Scientist: The target is an immunity protein 40 domain-containing protein from Streptococcus, or possibly one domain of it.

Target sequence: MELGKFNFENRGQSLAELGVASYAYTYQDMLAYIDWIELKKFMILGGDVYVERDGGLELTYDSWYYSPKNNDSDLLQSISVAKDYINQYVDSNGKHFYFTVVTSE

Starting minibinder, 94 residues: MSLKESAIKFGEGYEKVSEEEIKDPEIKKKHFNQAMKLISVAKYTNDDAKILQQLVLVRFLLKSVGREELLKKIGEEMKDDPEAFKEIEKILRQ

Computed backbone of the complex, before any changes:
């Protein structure tokens, strides 16, 4: 499996109808995407949660962010913060949500 | 669609939150946290167009979170970079 050539844009739900040039992913696909981001050595600055309503996605206003400390641990800490948030969200609310992330690069 | 047009369309979704929902402390907390996320993204991205997009989106949240309360928190987090804080403050006061 070629991890460096994984095109996650084909696995996500487009947010273009909301005016966002990005994709939202189910729980399992987002976890895989975060692992890919870690391999690329990008920091995750934050993310948003969407819910499906009437055949489309709707912003829940649930979100998280990571404030860089500008040290060598930022990459791994940002990944950990993102995974912890998403896992806790799913544990509390179920798996029927979609997630976005914003990376440093 | 341009990044500015995309930000405006996305921000209009924030304005659909009802007056009663805005008074809910939990919704206000969500909006405050999302505003801080947008500021964090703007602070750490290397793309001027994306920086502006994030700051435009924060303006749609100001009626919920309050401009002065938000600017106070941002200033506390940016004590080490007062020049950058001044630029953000200028944009959020426009």
């Amino acid at each position: 499996m070629e991890l460096g050539k994984f095109n996650f844009e084909n696995r996500g739900q487009s947010l273009a109808e909301l005016g966002v040039a990005s994709y939202a992913y189910t729980y399992q696909d987002m976890l895989a995407y975060i692992d890919w981001i870690e391999l690329k050595k990008f920091m995750i600055l934050g993310g948003d949660v969407y819910v499906e309503r009437d055949g489309g996605l709707e912003l829940t206003y649930d979100s998280w962010y990571y404030s860089p400390k500008n040290n060598d641990s930022d990459l791994l800490q940002s990944i950990s913060v993102a995974k912890d948030y998403i896992n806790q969200y799913v544990d509390s609310n179920g798996k029927h949500f979609y997630f976005t992330v914003v990376t440093s690069e | 669609m341009s990044l500015k047009e995309s930000a405006i369309k996305f921000g209009e979704g924030y304005e659909k939150v009802s007056e009663e929902e805005i008074k809910d402390p939990e919704i206000k907390k969500k909006h405050f946290n999302q505003a801080m996320k947008l500021i964090s993204v703007a602070k750490y991205t290397n793309d001027d167009a994306k920086i502006l997009q994030q700051l435009v989106l924060v303006r749609f949240l100001l009626k919920s979170v309050g401009r002065e309360e938000l600017l106070k928190k941002i200033g506390e987090e940016m004590k080490d970079d007062p020049e950058a804080f001044k630029e953000i403050e200028k944009i959020l006061r426009q």

Where do they meet?

Colleague: All structures and outcomes here are computed predictions, not measurements. The binder's second helix lies across target strand residues L45, D48, Y65 and V102, a largely hydrophobic surface containing an acidic side chain. Its first helix reaches target L18, G19, V20, L59 and Y61. Each mutant is built on and compared with the working design, the best one so far.

Scientist: What does R59G/K79V do? Binder R59 is in helix 3, K79 is in a loop, and neither keeps contact with the target.

Colleague: It is expected to hurt badly, and the mutant has no reliable placement on the target. Contacts don't explain this, though glycine may destabilize helix 3.

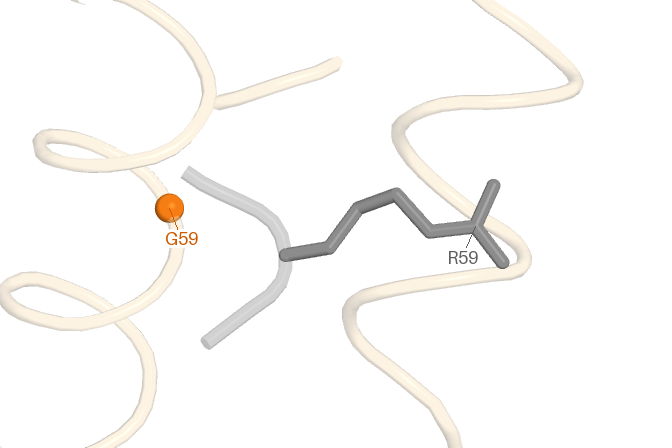
R59G is overlaid on the earlier pose, old side chain gray and new orange; target residues, blue in close-ups, are too distant to appear. The close-ups each come from a single predicted structure, whose polar contacts are dashed; only those that persist from model to model count as bonds in the text.

Scientist: And S6T/Y44Q? S6 in helix 1 hydrogen-bonds to the backbone of target G19, while Y44 in helix 2 rests against target L45 and P68.

Colleague: The mutant greatly underperforms in silico, with no dependable binding geometry. Glutamine probably covers that hydrophobic patch poorly, but S6T could contribute.

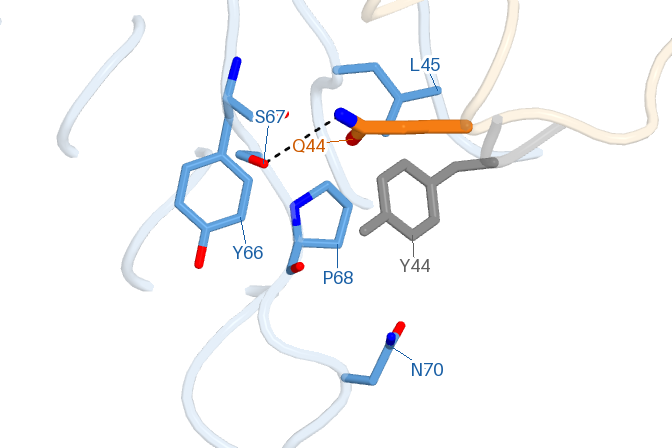
Y44Q is shown with target L45, P68 and N70.

Scientist: What about K9Y/K37Y? K9 in helix 1 touches target E17, L18 and G19. K37 in helix 2 forms a salt bridge with target D48 and leans on target Y65.

Colleague: It is predicted to bind far more weakly, and its placement is uncertain. Tyrosine cannot supply the salt bridge, and either ring might crowd the interface.

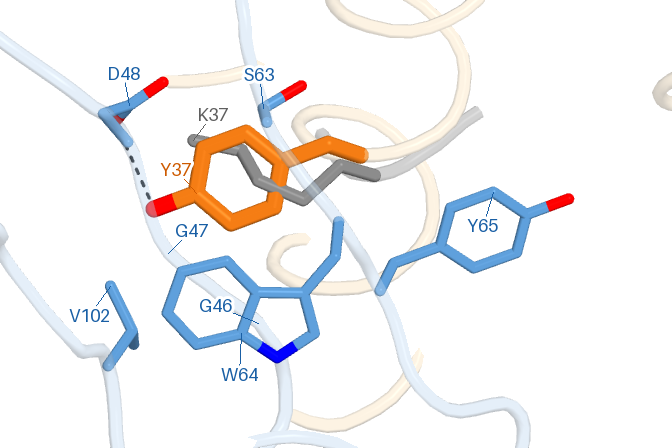
K37Y appears among target G46, G47, D48 and Y65.

Scientist: K37S/Y44E changes that same salt-bridging lysine and the tyrosine over target L45 and P68. How does it fare?

Colleague: The pair is predicted to be very harmful, and no clear complex emerges. It removes a positive charge and adds a negative one on the helix facing target D48, while sacrificing a ring. Any of these could matter.

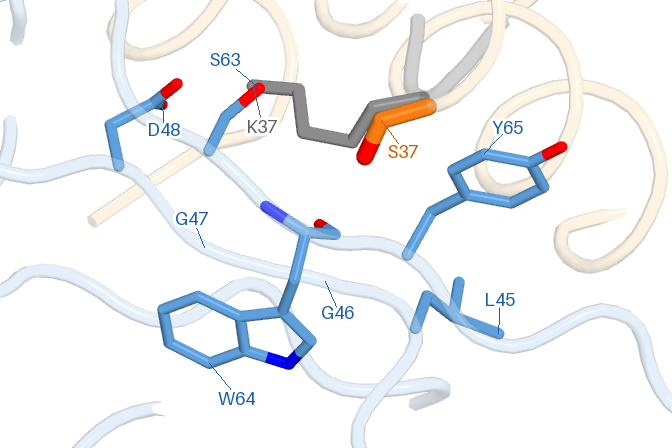
K37S is overlaid on the earlier pose near target D48 and Y65.

Scientist: How about N33L/K37V? In helix 2, N33 hydrogen-bonds to the backbone of target S63, K37 pairs with target D48, and both touch target Y65.

Colleague: It outperforms the start by a wide margin in silico and becomes the working design. Both new side chains lie against target Y65, without the old polar bonds, and the binder shifts. Binder K30, Y44 and K50 gain hydrogen bonds to target T60, N70 and T103, respectively, while K9 and F10 in helix 1 lose contacts. The new seating may matter more than either side chain.

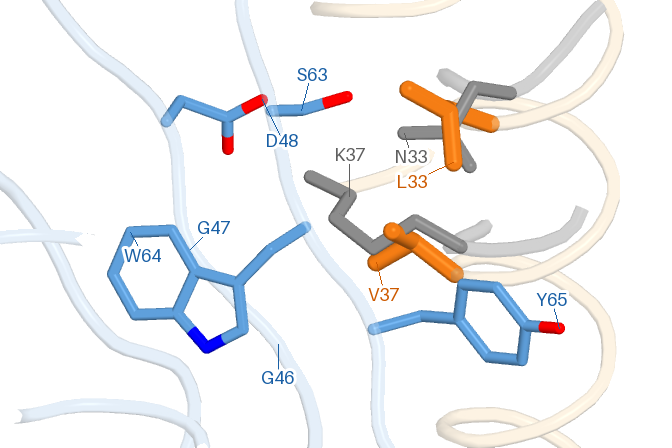
K37V and N33L are shown with target D48, S63 and Y65.

Scientist: What happens with Y44F/Q54H? Y44 now touches target L45 and P68 and hydrogen-bonds to target N70. Q54 in helix 3 only grazes target D48 and V102.

Colleague: Predicted binding is much weaker, with no trustworthy arrangement. Phenylalanine lacks the hydroxyl for that hydrogen bond, although the histidine could also be responsible.

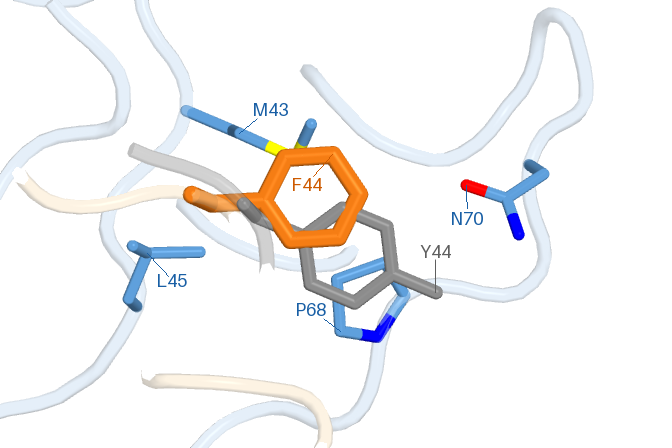
Y44F appears beside target M43, L45, P68 and N70.

Scientist: And K30R/F32P, in helix 2? K30 hydrogen-bonds to target T60's backbone, lies against target Y61 and pairs with target D62. F32 just brushes target Y65.

Colleague: This is expected to hurt greatly. Arginine keeps only the contact with target Y61, proline makes no lasting contact, and binder K50 loses its bond to target T103's backbone. Proline probably distorts the helix, so arginine cannot be judged separately.

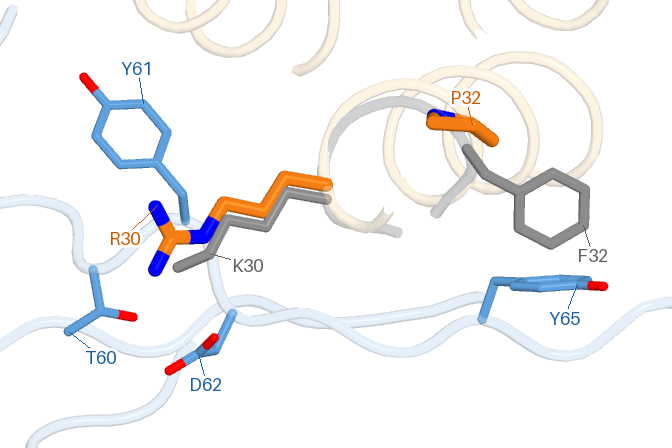
K30R and F32P are shown with target T60, Y61, D62 and Y65.

Scientist: What of F32V/Y44F, changing the ring that skims target Y65 and the one bonded to target N70?

Colleague: It underperforms severely in silico. Valine has no stable target contact, and phenylalanine stays on target L45 and P68 but loses N70. That suggests the tyrosine hydroxyl matters, though shrinking binder position 32 may also cost something.

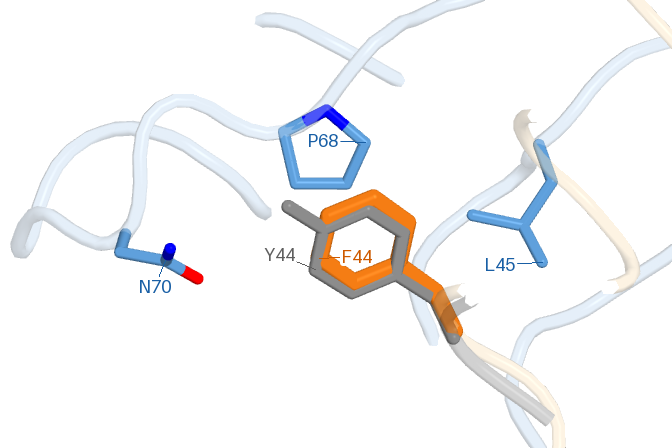
Y44F is drawn with target L45, P68 and N70.

Scientist: Consider Q34Y/Q54V. Q34 in helix 2 hydrogen-bonds to target D48 and S63, and Q54 lightly touches target D48 and V102.

Colleague: The mutant is predicted to bind much more weakly. The tyrosine settles against target Y61 and S63 without those hydrogen bonds, and valine grazes target V102. Binder F60 gains contact with target Y61, but K30 loses its bond to target T60. The added packing apparently cannot replace the polar contacts.

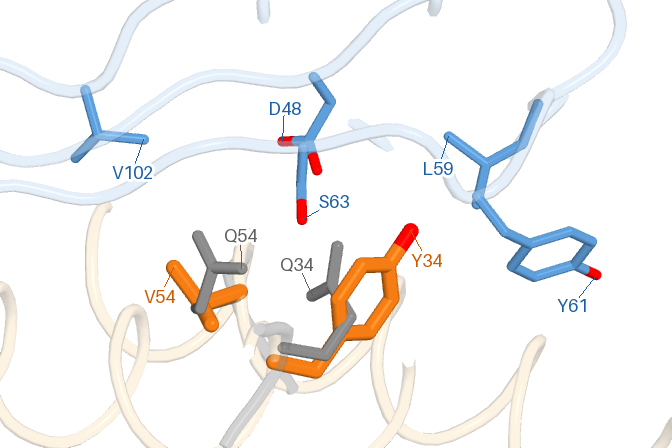
Q34Y and Q54V appear with target D48, Y61, S63 and V102.

Scientist: And K30L/Q53K? K30 engages the target loop from T60 to D62, while Q53 in helix 3 rests on target A21.

Colleague: Together they are predicted to be very harmful, leaving the binder's position unresolved. Leucine can make neither of the lysine's polar bonds, a plausible cause, but the new charge at binder position 53 may contribute.

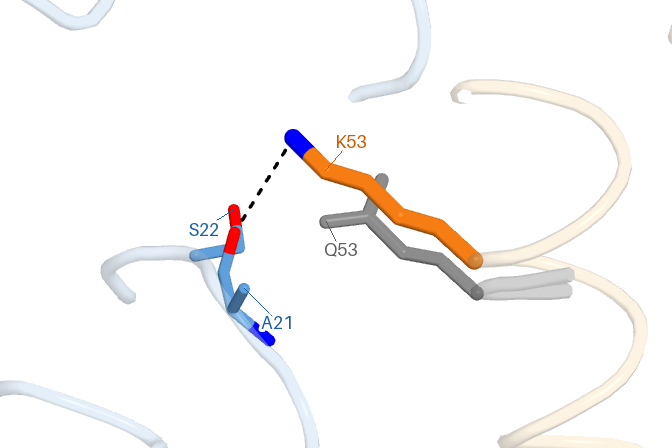
Q53K is shown near target A21 and S22.

Scientist: What does L33N/F60L do? It restores asparagine where L33 touches target Y65, and replaces F60 in helix 3, which contacts target L18.

Colleague: It is expected to help, and becomes the working design. N33 regains its hydrogen bond to target S63's backbone while still touching target Y65, and binder L60 meets target L59. Binder F32 and S40 gain packing against target Y65 and L45, respectively. The restored bond, the leucine's fit or both may account for the gain.

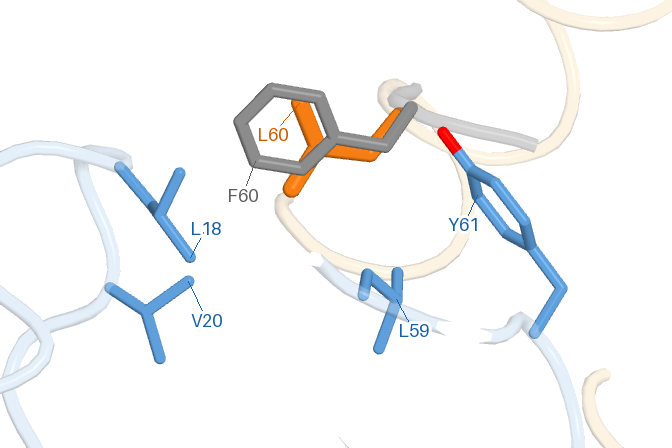
F60L appears with target L18, V20, L59 and Y61.

Scientist: How about Q54F/L60V? Q54 scarcely reaches target V102, and binder L60 sits against target L59.

Colleague: This greatly underperforms in silico, with no credible docking. Valine may be too short and is less suited to a helix, while phenylalanine may be too bulky.

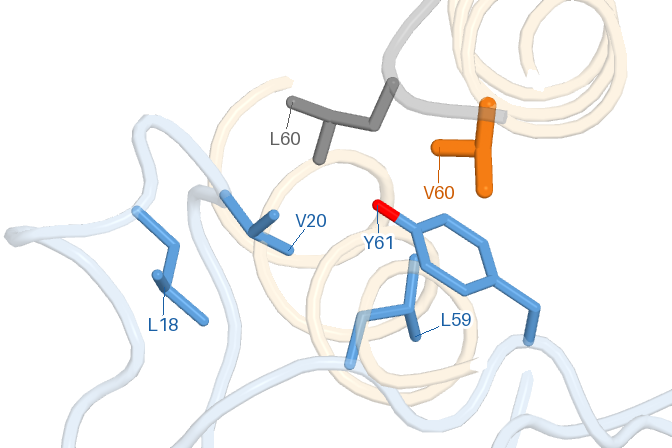
L60V is overlaid on the earlier pose near target L18, V20 and L59.

Scientist: And V37K/L62P? V37 touches target Y65, whereas L62 in helix 3 has no persistent target contact.

Colleague: Much weaker binding is predicted, and the new contacts cannot be assigned. Proline is the likelier culprit, since it can break a helix even away from the interface, but this pair doesn't isolate it.

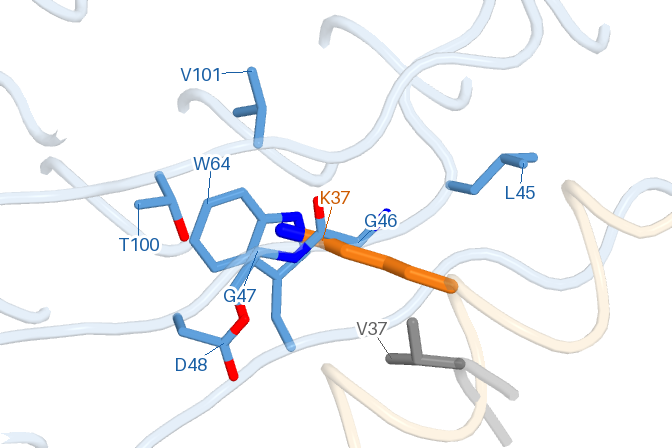
V37K is overlaid on the earlier pose near target G46, G47 and D48.

Scientist: What about K50R/S64I, in helix 3? K50 hydrogen-bonds to target T103 and E105, and binder S64 touches target Y61.

Colleague: The pair is expected to hurt substantially, and no convincing complex results. Arginine keeps the charge but may not match lysine's bonding geometry, and isoleucine may crowd target Y61.

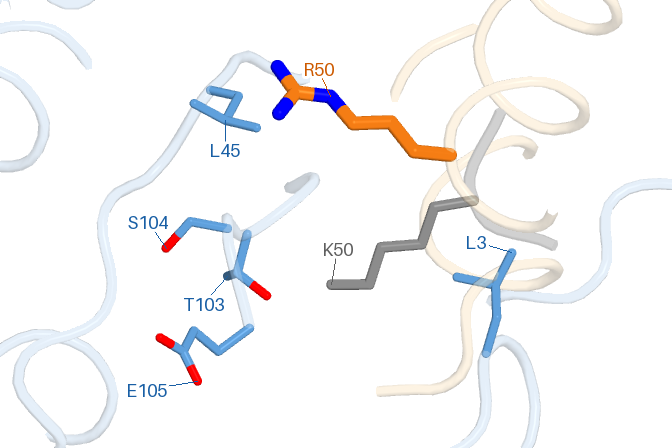
K50R is overlaid on the earlier pose beside target T103, S104 and E105.

Scientist: Take V41Y/L61I. V41 in helix 2 contacts target L45 and V102, and binder L61 in helix 3 lies against target Y61.

Colleague: This is predicted to be strongly harmful, with no well-defined placement. Tyrosine may overfill a space suited to valine, and isoleucine's branching near the backbone could disturb helix 3's packing.

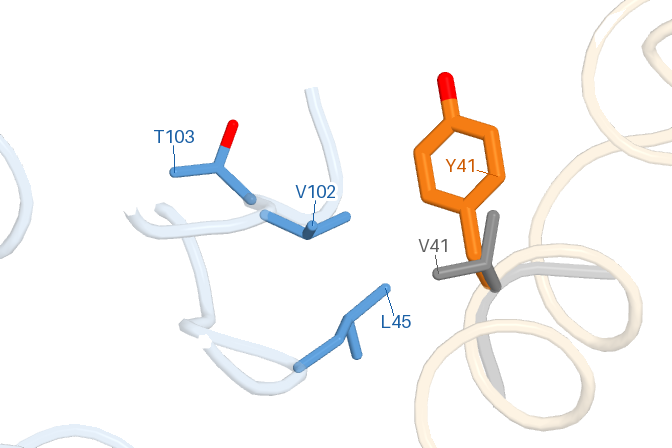
V41Y is shown with target L45, V102 and T103.

Scientist: And Q34Y/Y44S? Q34 hydrogen-bonds to target D48, while Y44 covers target M43, L45 and P68 and bonds to target N70.

Colleague: It underperforms heavily in silico, and its geometry is unreliable. Serine is probably too small to span that patch, and tyrosine at binder position 34 may again forfeit the bond to target D48.

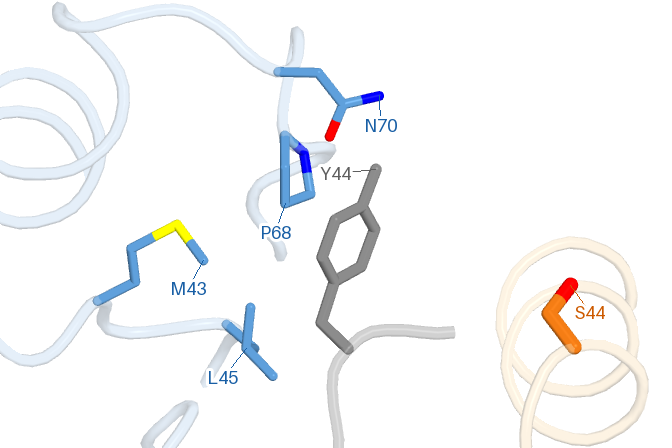
Y44S is overlaid on the earlier pose with target M43, L45, P68 and N70.

Scientist: What does F32Y/V37K do? Both old side chains rest on target Y65.

Colleague: The mutant is predicted to bind more tightly and becomes the working design. Y32 stays on target Y65, while K37 lies over target G46 and G47 and recovers the salt bridge with D48. Binder K50 and L57 gain contacts with target V102 and D48, respectively, though S40 leaves target L45. Charge pairing may help in this seating, but F32Y could share the credit. The result also points toward proline as the problem in V37K/L62P.

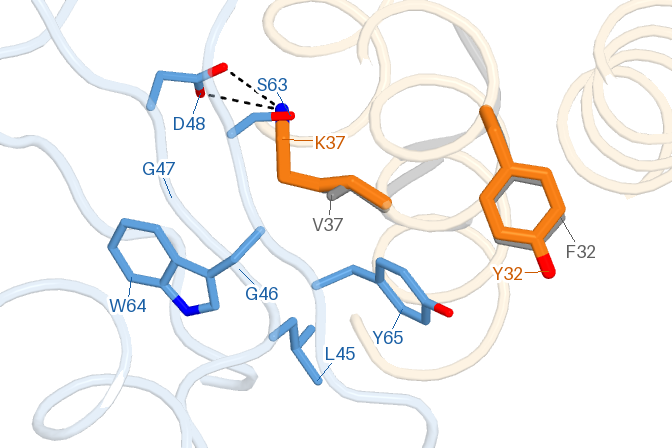
V37K and F32Y appear with target G46, G47, D48 and Y65.

Scientist: And M36G/Q53G? M36 in helix 2 touches target Y65, and Q53 now contacts target V20.

Colleague: These are expected to hurt a great deal. Binder G36 hardly reaches target Y65, and G53 has no lasting contact. Binder K30 gains a salt bridge with target D62 and K37 reaches target Y65, but binder Y32 and L57 lose their packing on target Y65 and D48. Two glycines probably both strip contact surface and loosen the helices.

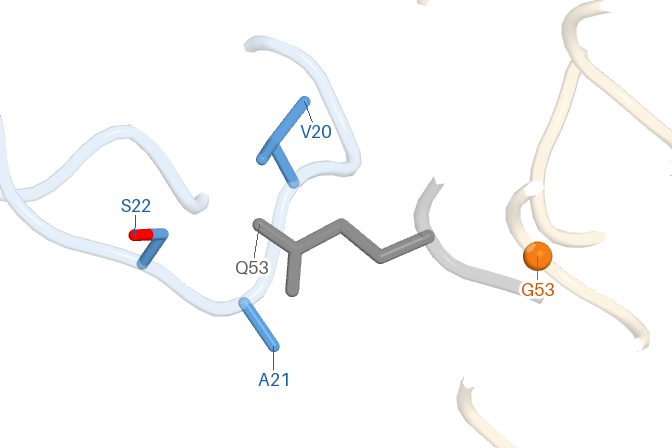
Q53G is shown near target V20, A21 and S22.

Scientist: Which design is best overall?

Colleague: The one produced by F32Y/V37K, which far outperforms the start in silico. Because positions 33 and 37 revert, its net change is just F32Y/F60L.

Final sequence: MSLKESAIKFGEGYEKVSEEEIKDPEIKKKHYNQAMKLISVAKYTNDDAKILQQLVLVRLLLKSVGREELLKKIGEEMKDDPEAFKEIEKILRQ

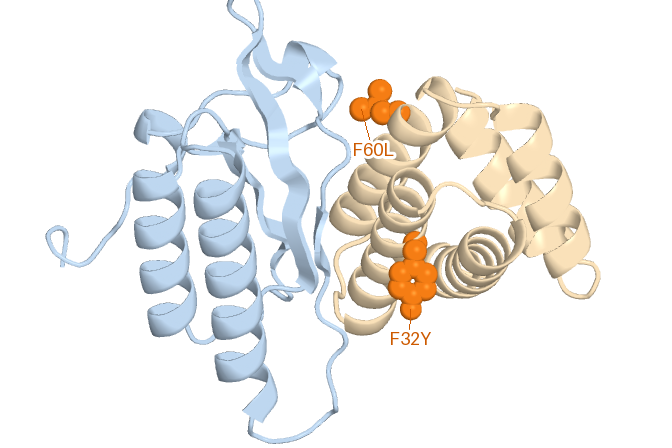
The final complex shows the target in pale blue, the binder in pale orange and the side chains differing from the start as orange spheres.

Scientist: So what does this target want from a binder?

Colleague: The predictions favor an interface carried by helices 2 and 3. Binder Y32, N33 and M36 pack around target Y65, a compact hydrophobic V41 meets target L45 and V102, and binder Y44 offers a ring to target M43, L45 and P68 and a hydrogen bond to N70. On helix 3, leucines 57, 60 and 61 and the small S64 cover target L59 and Y61, while binder Q53 touches target V20.

They also favor polar partners for target D48: glutamine at binder position 34 and lysine at 37, although valine at 37 serves in some backgrounds. Binder K30, N33, S40 and K50 hydrogen-bond to the target backbone at T60, S63, Y66 and T103, respectively.

The predictions argue against proline or glycine in these helices, replacing binder Y44, K30 or K50, and putting large rings at binder positions 34, 41 or 54. Since every mutant carries two mutations, each single-position preference remains an inference.